Client: How does a binder grip a surface where greasy side chains lie among charges, amides and exposed backbone? That is the problem at this site on an NAD-dependent protein deacylase from Phycisphaerae.

The target sequence is: MDSQAIKQAAVLLMQAKSVCVSTGAGMSAESGMPTFRDDETGLWSKFNPDELATPQAFRRDPVKVWAWYRWRRQELAKIQPHAGHITLAEWEQRVPDFVLVTQNIDGLHHRAGSKNVLELHGRLDVARCTFCDYQVQGLEDLGPDPACPLCQKRLRPGVVWFNEPLPGEAIEAAFDAARRCQVFLLIGTSGVVQPAASLAGVAKSMGAAVIEVNPNATELSYLADAIVRAGCRDALTEIDAAWRRMAS

The starting minibinder is: GLLKKFYKVYYTLYVQGNAKEGEKLIKKWYKEAMAIGTREAILDMKTIVVASLMIVKEGQKNPDFTEEEYKELDELDKVLKEYEKILKEKLAQ

Consultant: It meets the site with helices 1 and 3. Every structure and outcome here is a computed view of that interface, with no lab measurement behind it. Each mutant is built on, and compared with, the best design so far, called the reference.

Client: What impact does p.Tyr7Trp, in helix 1, have on binding strength?

Consultant: Predicted strength is essentially unaffected, so the reference stays. Tyrosine rests against target Pro165 and hydrogen-bonds to the Leu166 backbone, whereas tryptophan lies against Leu166 and Pro195. The broader ring may make up for the lost bond.

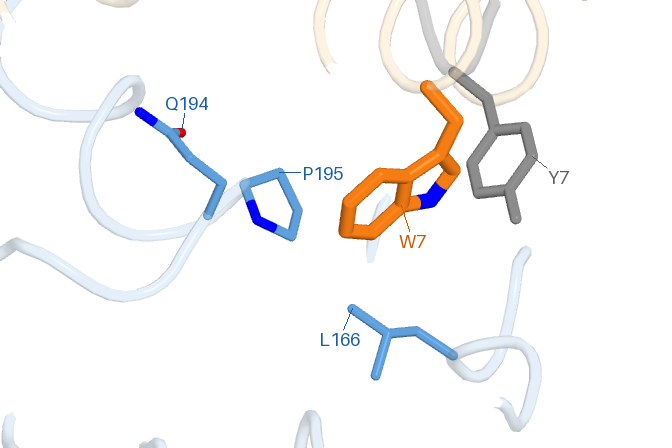
The p.Tyr7Trp swap by target Leu166 and Pro195, old binder overlaid on the new pose, with the old side chain gray, the new orange and target residues blue. These views use one predicted model apiece and draw its polar contacts as dashes; some don't hold up in repeat predictions, and the text doesn't count them.

Client: Does binding rise after p.Met54Phe, in helix 3?

Consultant: Yes, it is predicted to rise, and this becomes the reference. Phenylalanine keeps methionine's contacts with target Ala197, Ser198 and Gly201 and also reaches Leu223. Such small residues probably leave a shallow hollow that a flat, rigid ring covers well.

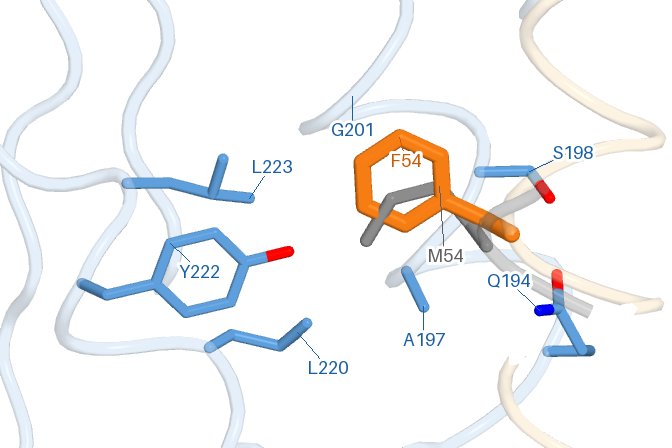
The p.Met54Phe swap with target Ala197, Ser198, Gly201 and Leu223.

Client: Does p.Tyr10Leu, in helix 1, raise, lower or preserve binding?

Consultant: It lowers predicted binding sharply, so Tyr10 stays. The ring sits against target Leu166, while leucine touches Gln194 instead. I infer that the shorter side chain cannot cover the same hydrophobic surface, and a polar neighbor is poor compensation.

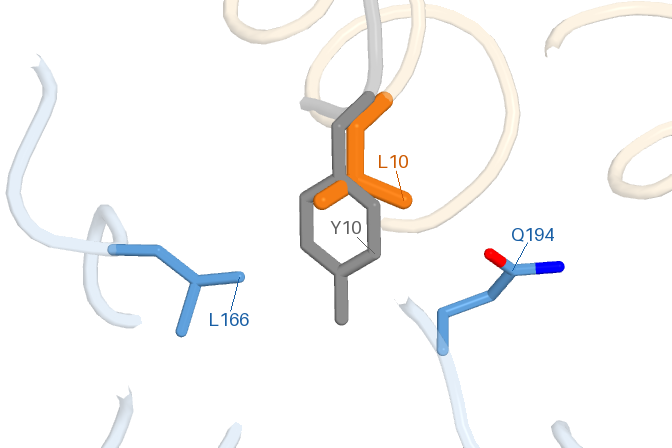
The p.Tyr10Leu swap beside target Leu166 and Gln194.

Client: Is p.Val15Thr + p.Leu73Ile an improvement or a regression?

Consultant: A large improvement in modelled binding, and both swaps carry forward. Binder position 15, in helix 1, gains a hydroxyl but touches target Asn163 either way. Position 73, in helix 4, has no steady target contact before or after. The contacts don't explain the gain, and this mutant cannot separate the swaps.

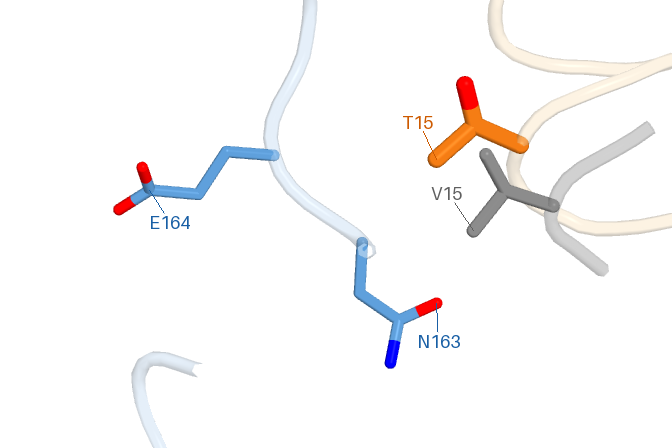
The p.Val15Thr swap near target Asn163 and Glu164.

Client: Would p.Phe6Leu, in helix 1, bind any differently from the reference?

Consultant: Yes, more weakly in the prediction, so Phe6 remains. Phenylalanine spans target Ile171 and Phe175, while leucine touches only Phe175. A new salt bridge from binder Lys4 to target Glu172 doesn't rescue it. Leucine's branched shape may fit this hydrophobic patch less comfortably.

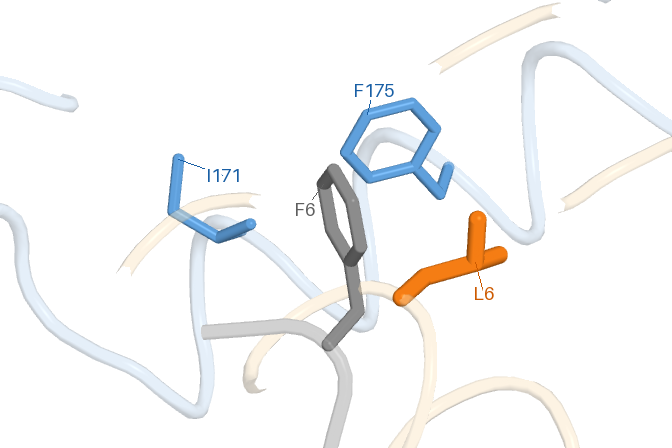
The p.Phe6Leu swap with target Ile171 and Phe175.

Client: How does p.Glu58Gln, in helix 3, affect binding strength?

Consultant: Computed strength decreases, and the swap is dropped. Glutamate lies against target Val193 and Gln194. Glutamine touches Val192 and Gln194 and hydrogen-bonds to both, reaching Val192 through its backbone. Those extra bonds don't explain a loss. The negative charge may matter, although no salt bridge accounts for it.

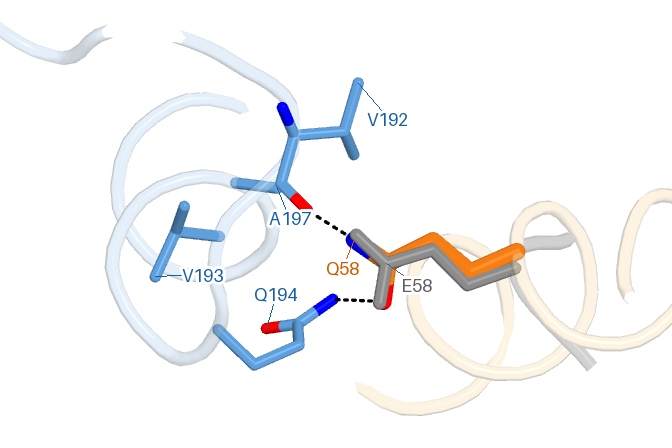
The p.Glu58Gln swap among target Val192, Val193 and Gln194.

Client: Does binding go up with p.Tyr11Thr, in helix 1?

Consultant: No, it is expected to fall steeply, so Tyr11 is kept. Tyrosine covers Glu164 and Pro165 in a target loop, while threonine makes no lasting contact. Aromatic rings often sit well against proline, and threonine is probably too short to get there.

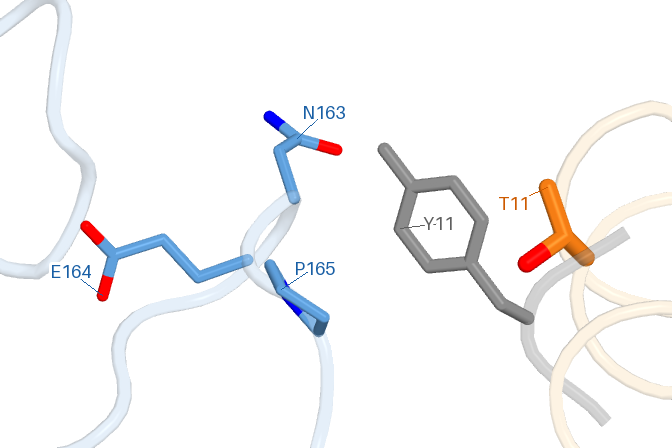
The p.Tyr11Thr swap by target Asn163, Glu164 and Pro165.

Client: Is binding raised, lowered or preserved by p.Leu3Phe + p.Lys57Met?

Consultant: Greatly lowered, by prediction, and neither is kept. In helix 1, Leu3 touches target Glu172, Phe175 and Asp176, while phenylalanine moves to Gly168, Ile171 and Glu172. In helix 3, methionine trades lysine's hydrogen bond to target Tyr222 for packing against Tyr222 and Val192. Binder Tyr11 also loses its loop contacts. Any of these changes could contribute, so neither swap takes the blame alone.

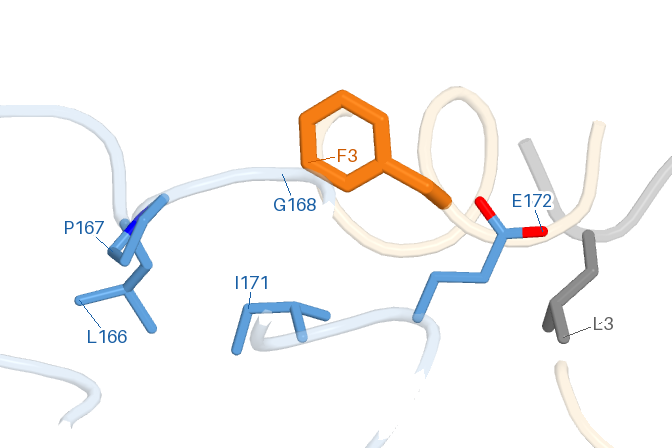
The p.Leu3Phe swap near target Gly168, Ile171 and Glu172, old binder overlaid on the new pose.

Client: Is p.Tyr7Pro a step forward or back?

Consultant: Forward for predicted binding, making it the new reference. In the outgoing reference, Tyr7 touches only target Gly168, and proline adds Ile171. Glycine has no side chain, so a compact ring may nestle close there. Proline usually strains a helix, but this spot early in helix 1 seems to tolerate it.

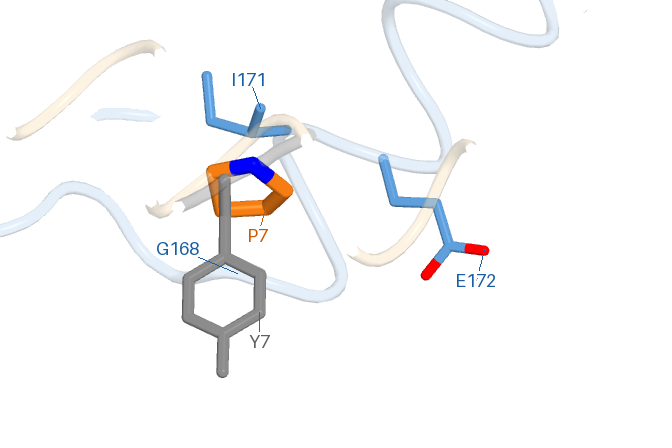
The p.Tyr7Pro swap with target Gly168, Ile171 and Glu172.

Client: Would p.Tyr10Trp + p.Ala51His change how the binder holds on?

Consultant: Yes, it is predicted to bind far more weakly, and both are discarded. Binder Tyr10 meets target Leu166 and Pro195, while Ala51, in helix 3, touches target Phe175 and makes a backbone hydrogen bond to Ser198. The mutant cannot be placed reliably, so its contacts are unknown. Both side chains grow, which suggests crowding.

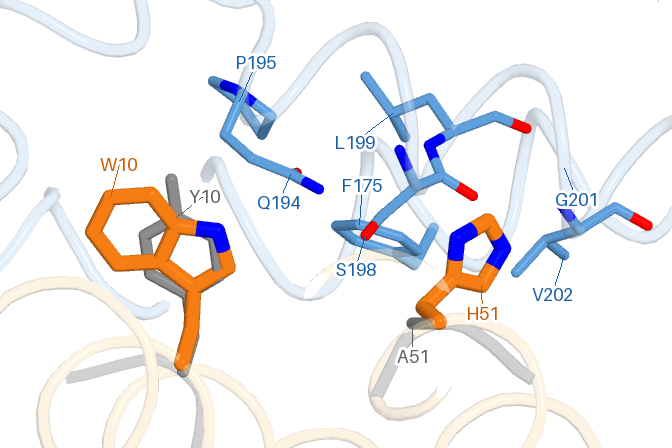
The p.Tyr10Trp + p.Ala51His mutant overlaid on the earlier pose, with target Phe175, Pro195 and Ser198.

Client: What does p.Leu3Gln + p.Ile55Ala do to binding strength?

Consultant: Modelled strength decreases greatly, so the reference stands. Glutamine keeps target Glu172 but loses Phe175 and Asp176. In helix 3, Ile55 only grazes target Gln194 and Ser198, and alanine just brushes Ser198. The binder also shifts on the target. Losing hydrophobic bulk at either position could unseat it.

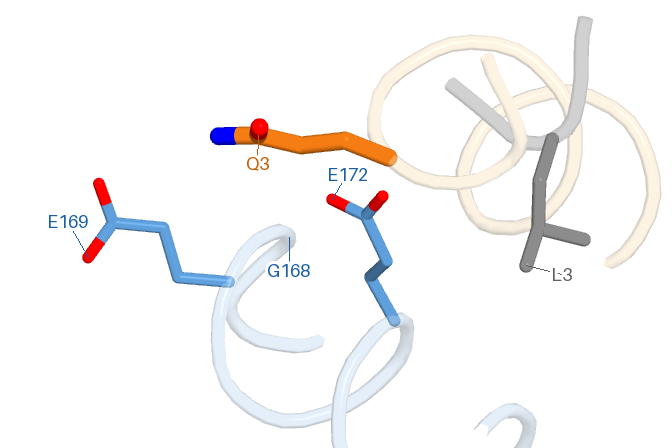
The p.Leu3Gln swap by target Gly168, Glu169 and Glu172, old binder overlaid on the new pose.

Client: Does binding rise after p.Ala51Tyr?

Consultant: No, predicted binding falls a long way, and Ala51 stays. Alanine sits close to target Phe175 and Ser198, but with tyrosine no trustworthy arrangement emerges. This single swap suggests there is no room for a ring, which also fits the histidine mutant.

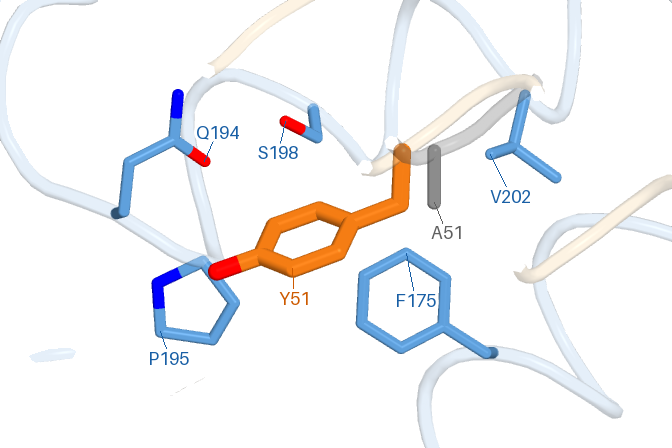
The p.Ala51Tyr swap among target Phe175, Ser198 and Val202.

Client: Does p.Tyr14Asn, in helix 1, strengthen, weaken or preserve binding?

Consultant: It preserves computed binding, leaving the reference unchanged. Both side chains touch target Gln194. A small amide apparently serves this polar neighbor about as well as a ring does.

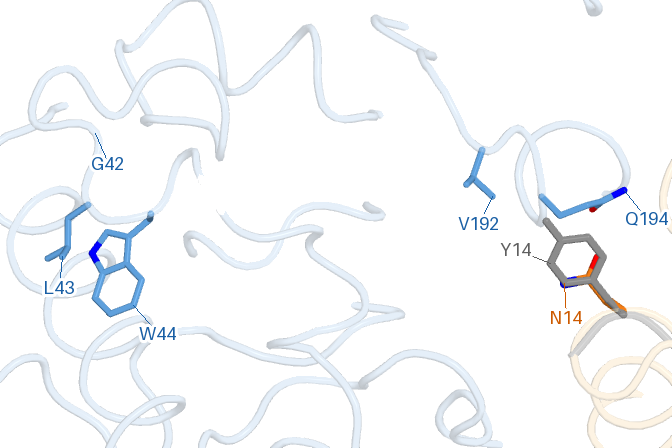
The p.Tyr14Asn swap near target Trp44, Val192 and Gln194.

Client: Is p.Glu58Asp an improvement or a regression?

Consultant: Neither, as it is predicted to perform on par, and Glu58 stays. Glutamate now only skims target Val193 and Gln194. Aspartate hydrogen-bonds to Gln194 but lies near the like-charged target Glu219, and those effects may cancel. Set beside the glutamine mutant, this hints that charge matters more than length.

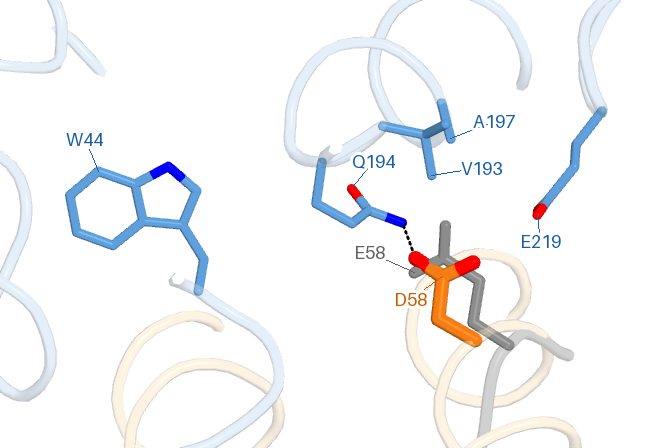
The p.Glu58Asp swap with target Val193, Gln194 and Glu219.

Client: Would p.Pro7Asn + p.Tyr14Leu bind any differently?

Consultant: Yes, much more weakly as modelled, so neither carries forward. Asparagine gives up proline's contacts with target Gly168 and Ile171 for a hydrogen bond to the Leu166 backbone. Binder Leu14 still touches target Gln194. I suspect the lost proline packing, since position 14 tolerates asparagine, but leucine there is untested alone.

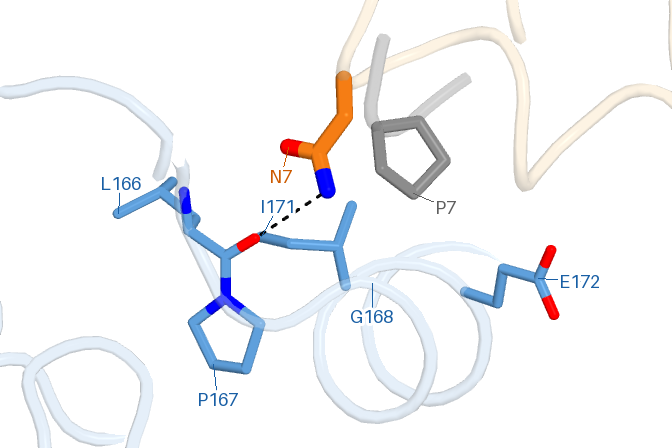
The p.Pro7Asn swap beside target Leu166, Gly168 and Ile171.

Client: What is the impact of p.Thr15Val?

Consultant: Predicted binding strength is about the same, and Thr15 is retained. Either residue touches target Asn163, so the hydroxyl looks dispensable. That points to binder Ile73 as the source of the earlier paired gain, perhaps through internal packing, though the reference has since acquired Pro7.

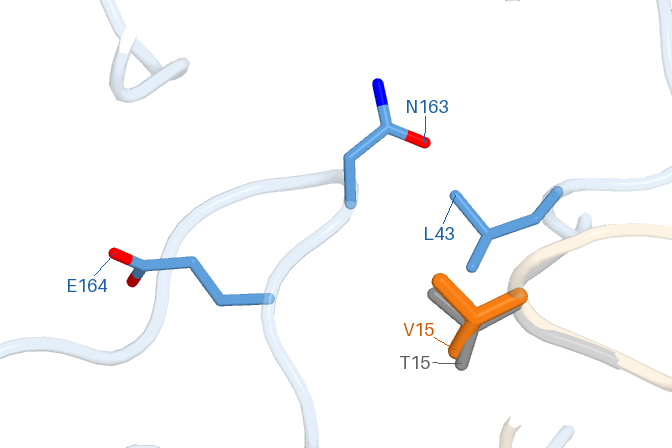
The p.Thr15Val swap near target Leu43, Asn163 and Glu164.

Client: Does binding increase with p.Phe6Met?

Consultant: No, it stays flat in the prediction, and Phe6 remains. Methionine keeps target Phe175 and loses Ile171, just as leucine does, so that lost contact alone cannot explain leucine's penalty. A flexible, unbranched chain may adapt where a branched one cannot.

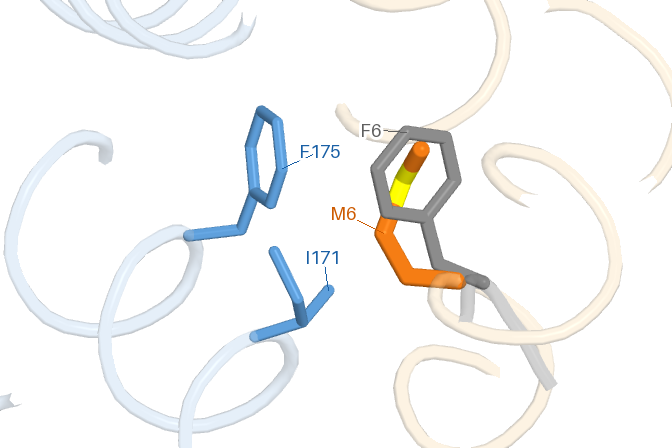
The p.Phe6Met swap with target Ile171 and Phe175.

Client: Which design comes out best overall?

Consultant: The one carrying p.Tyr7Pro + p.Val15Thr + p.Met54Phe + p.Leu73Ile. It is predicted to bind far better than the start, with a confidently modelled interface.

Its sequence is: GLLKKFPKVYYTLYTQGNAKEGEKLIKKWYKEAMAIGTREAILDMKTIVVASLFIVKEGQKNPDFTEEEYKEIDELDKVLKEYEKILKEKLAQ

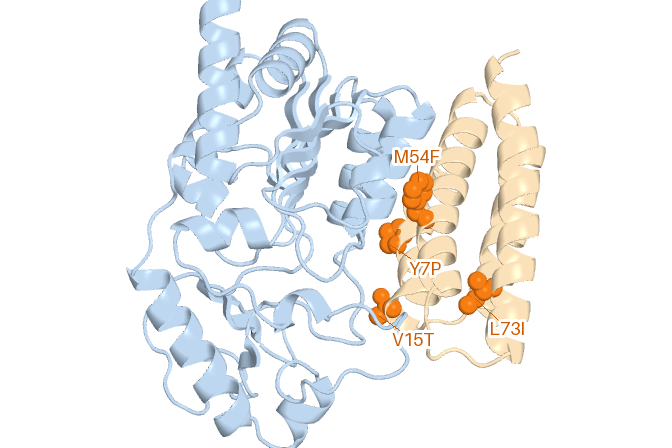
The whole final complex, target pale blue and binder pale orange, with side chains that differ from the start as orange spheres.

Client: So what does this target want from a binder?

Consultant: The predictions favor closely fitted nonpolar packing from two helices. On binder helix 1, that means proline at 7 against target Gly168 and Ile171, tyrosine at 10 against Leu166 and Pro195, and tyrosine at 11 over Glu164 and Pro165. Target Phe175 is served by phenylalanine or methionine at 6 and, judging only from paired swaps, leucine at 3. Binder position 14 accepts tyrosine or asparagine, and 15 threonine or valine.

On helix 3, they favor a tiny residue at 51, phenylalanine at 54 reaching target Leu223, and an acid at 58. The best design also keeps a salt bridge from Asp44 to target Arg179 and a hydrogen bond from Lys57 to target Tyr222, though neither is tested alone. Binder Ile73 may help from outside the interface.

They disfavor rings at binder position 51, short replacements for the tyrosines at 10 and 11, and leucine at 6. They also caution against giving up snug packing or a charge merely to add a hydrogen bond.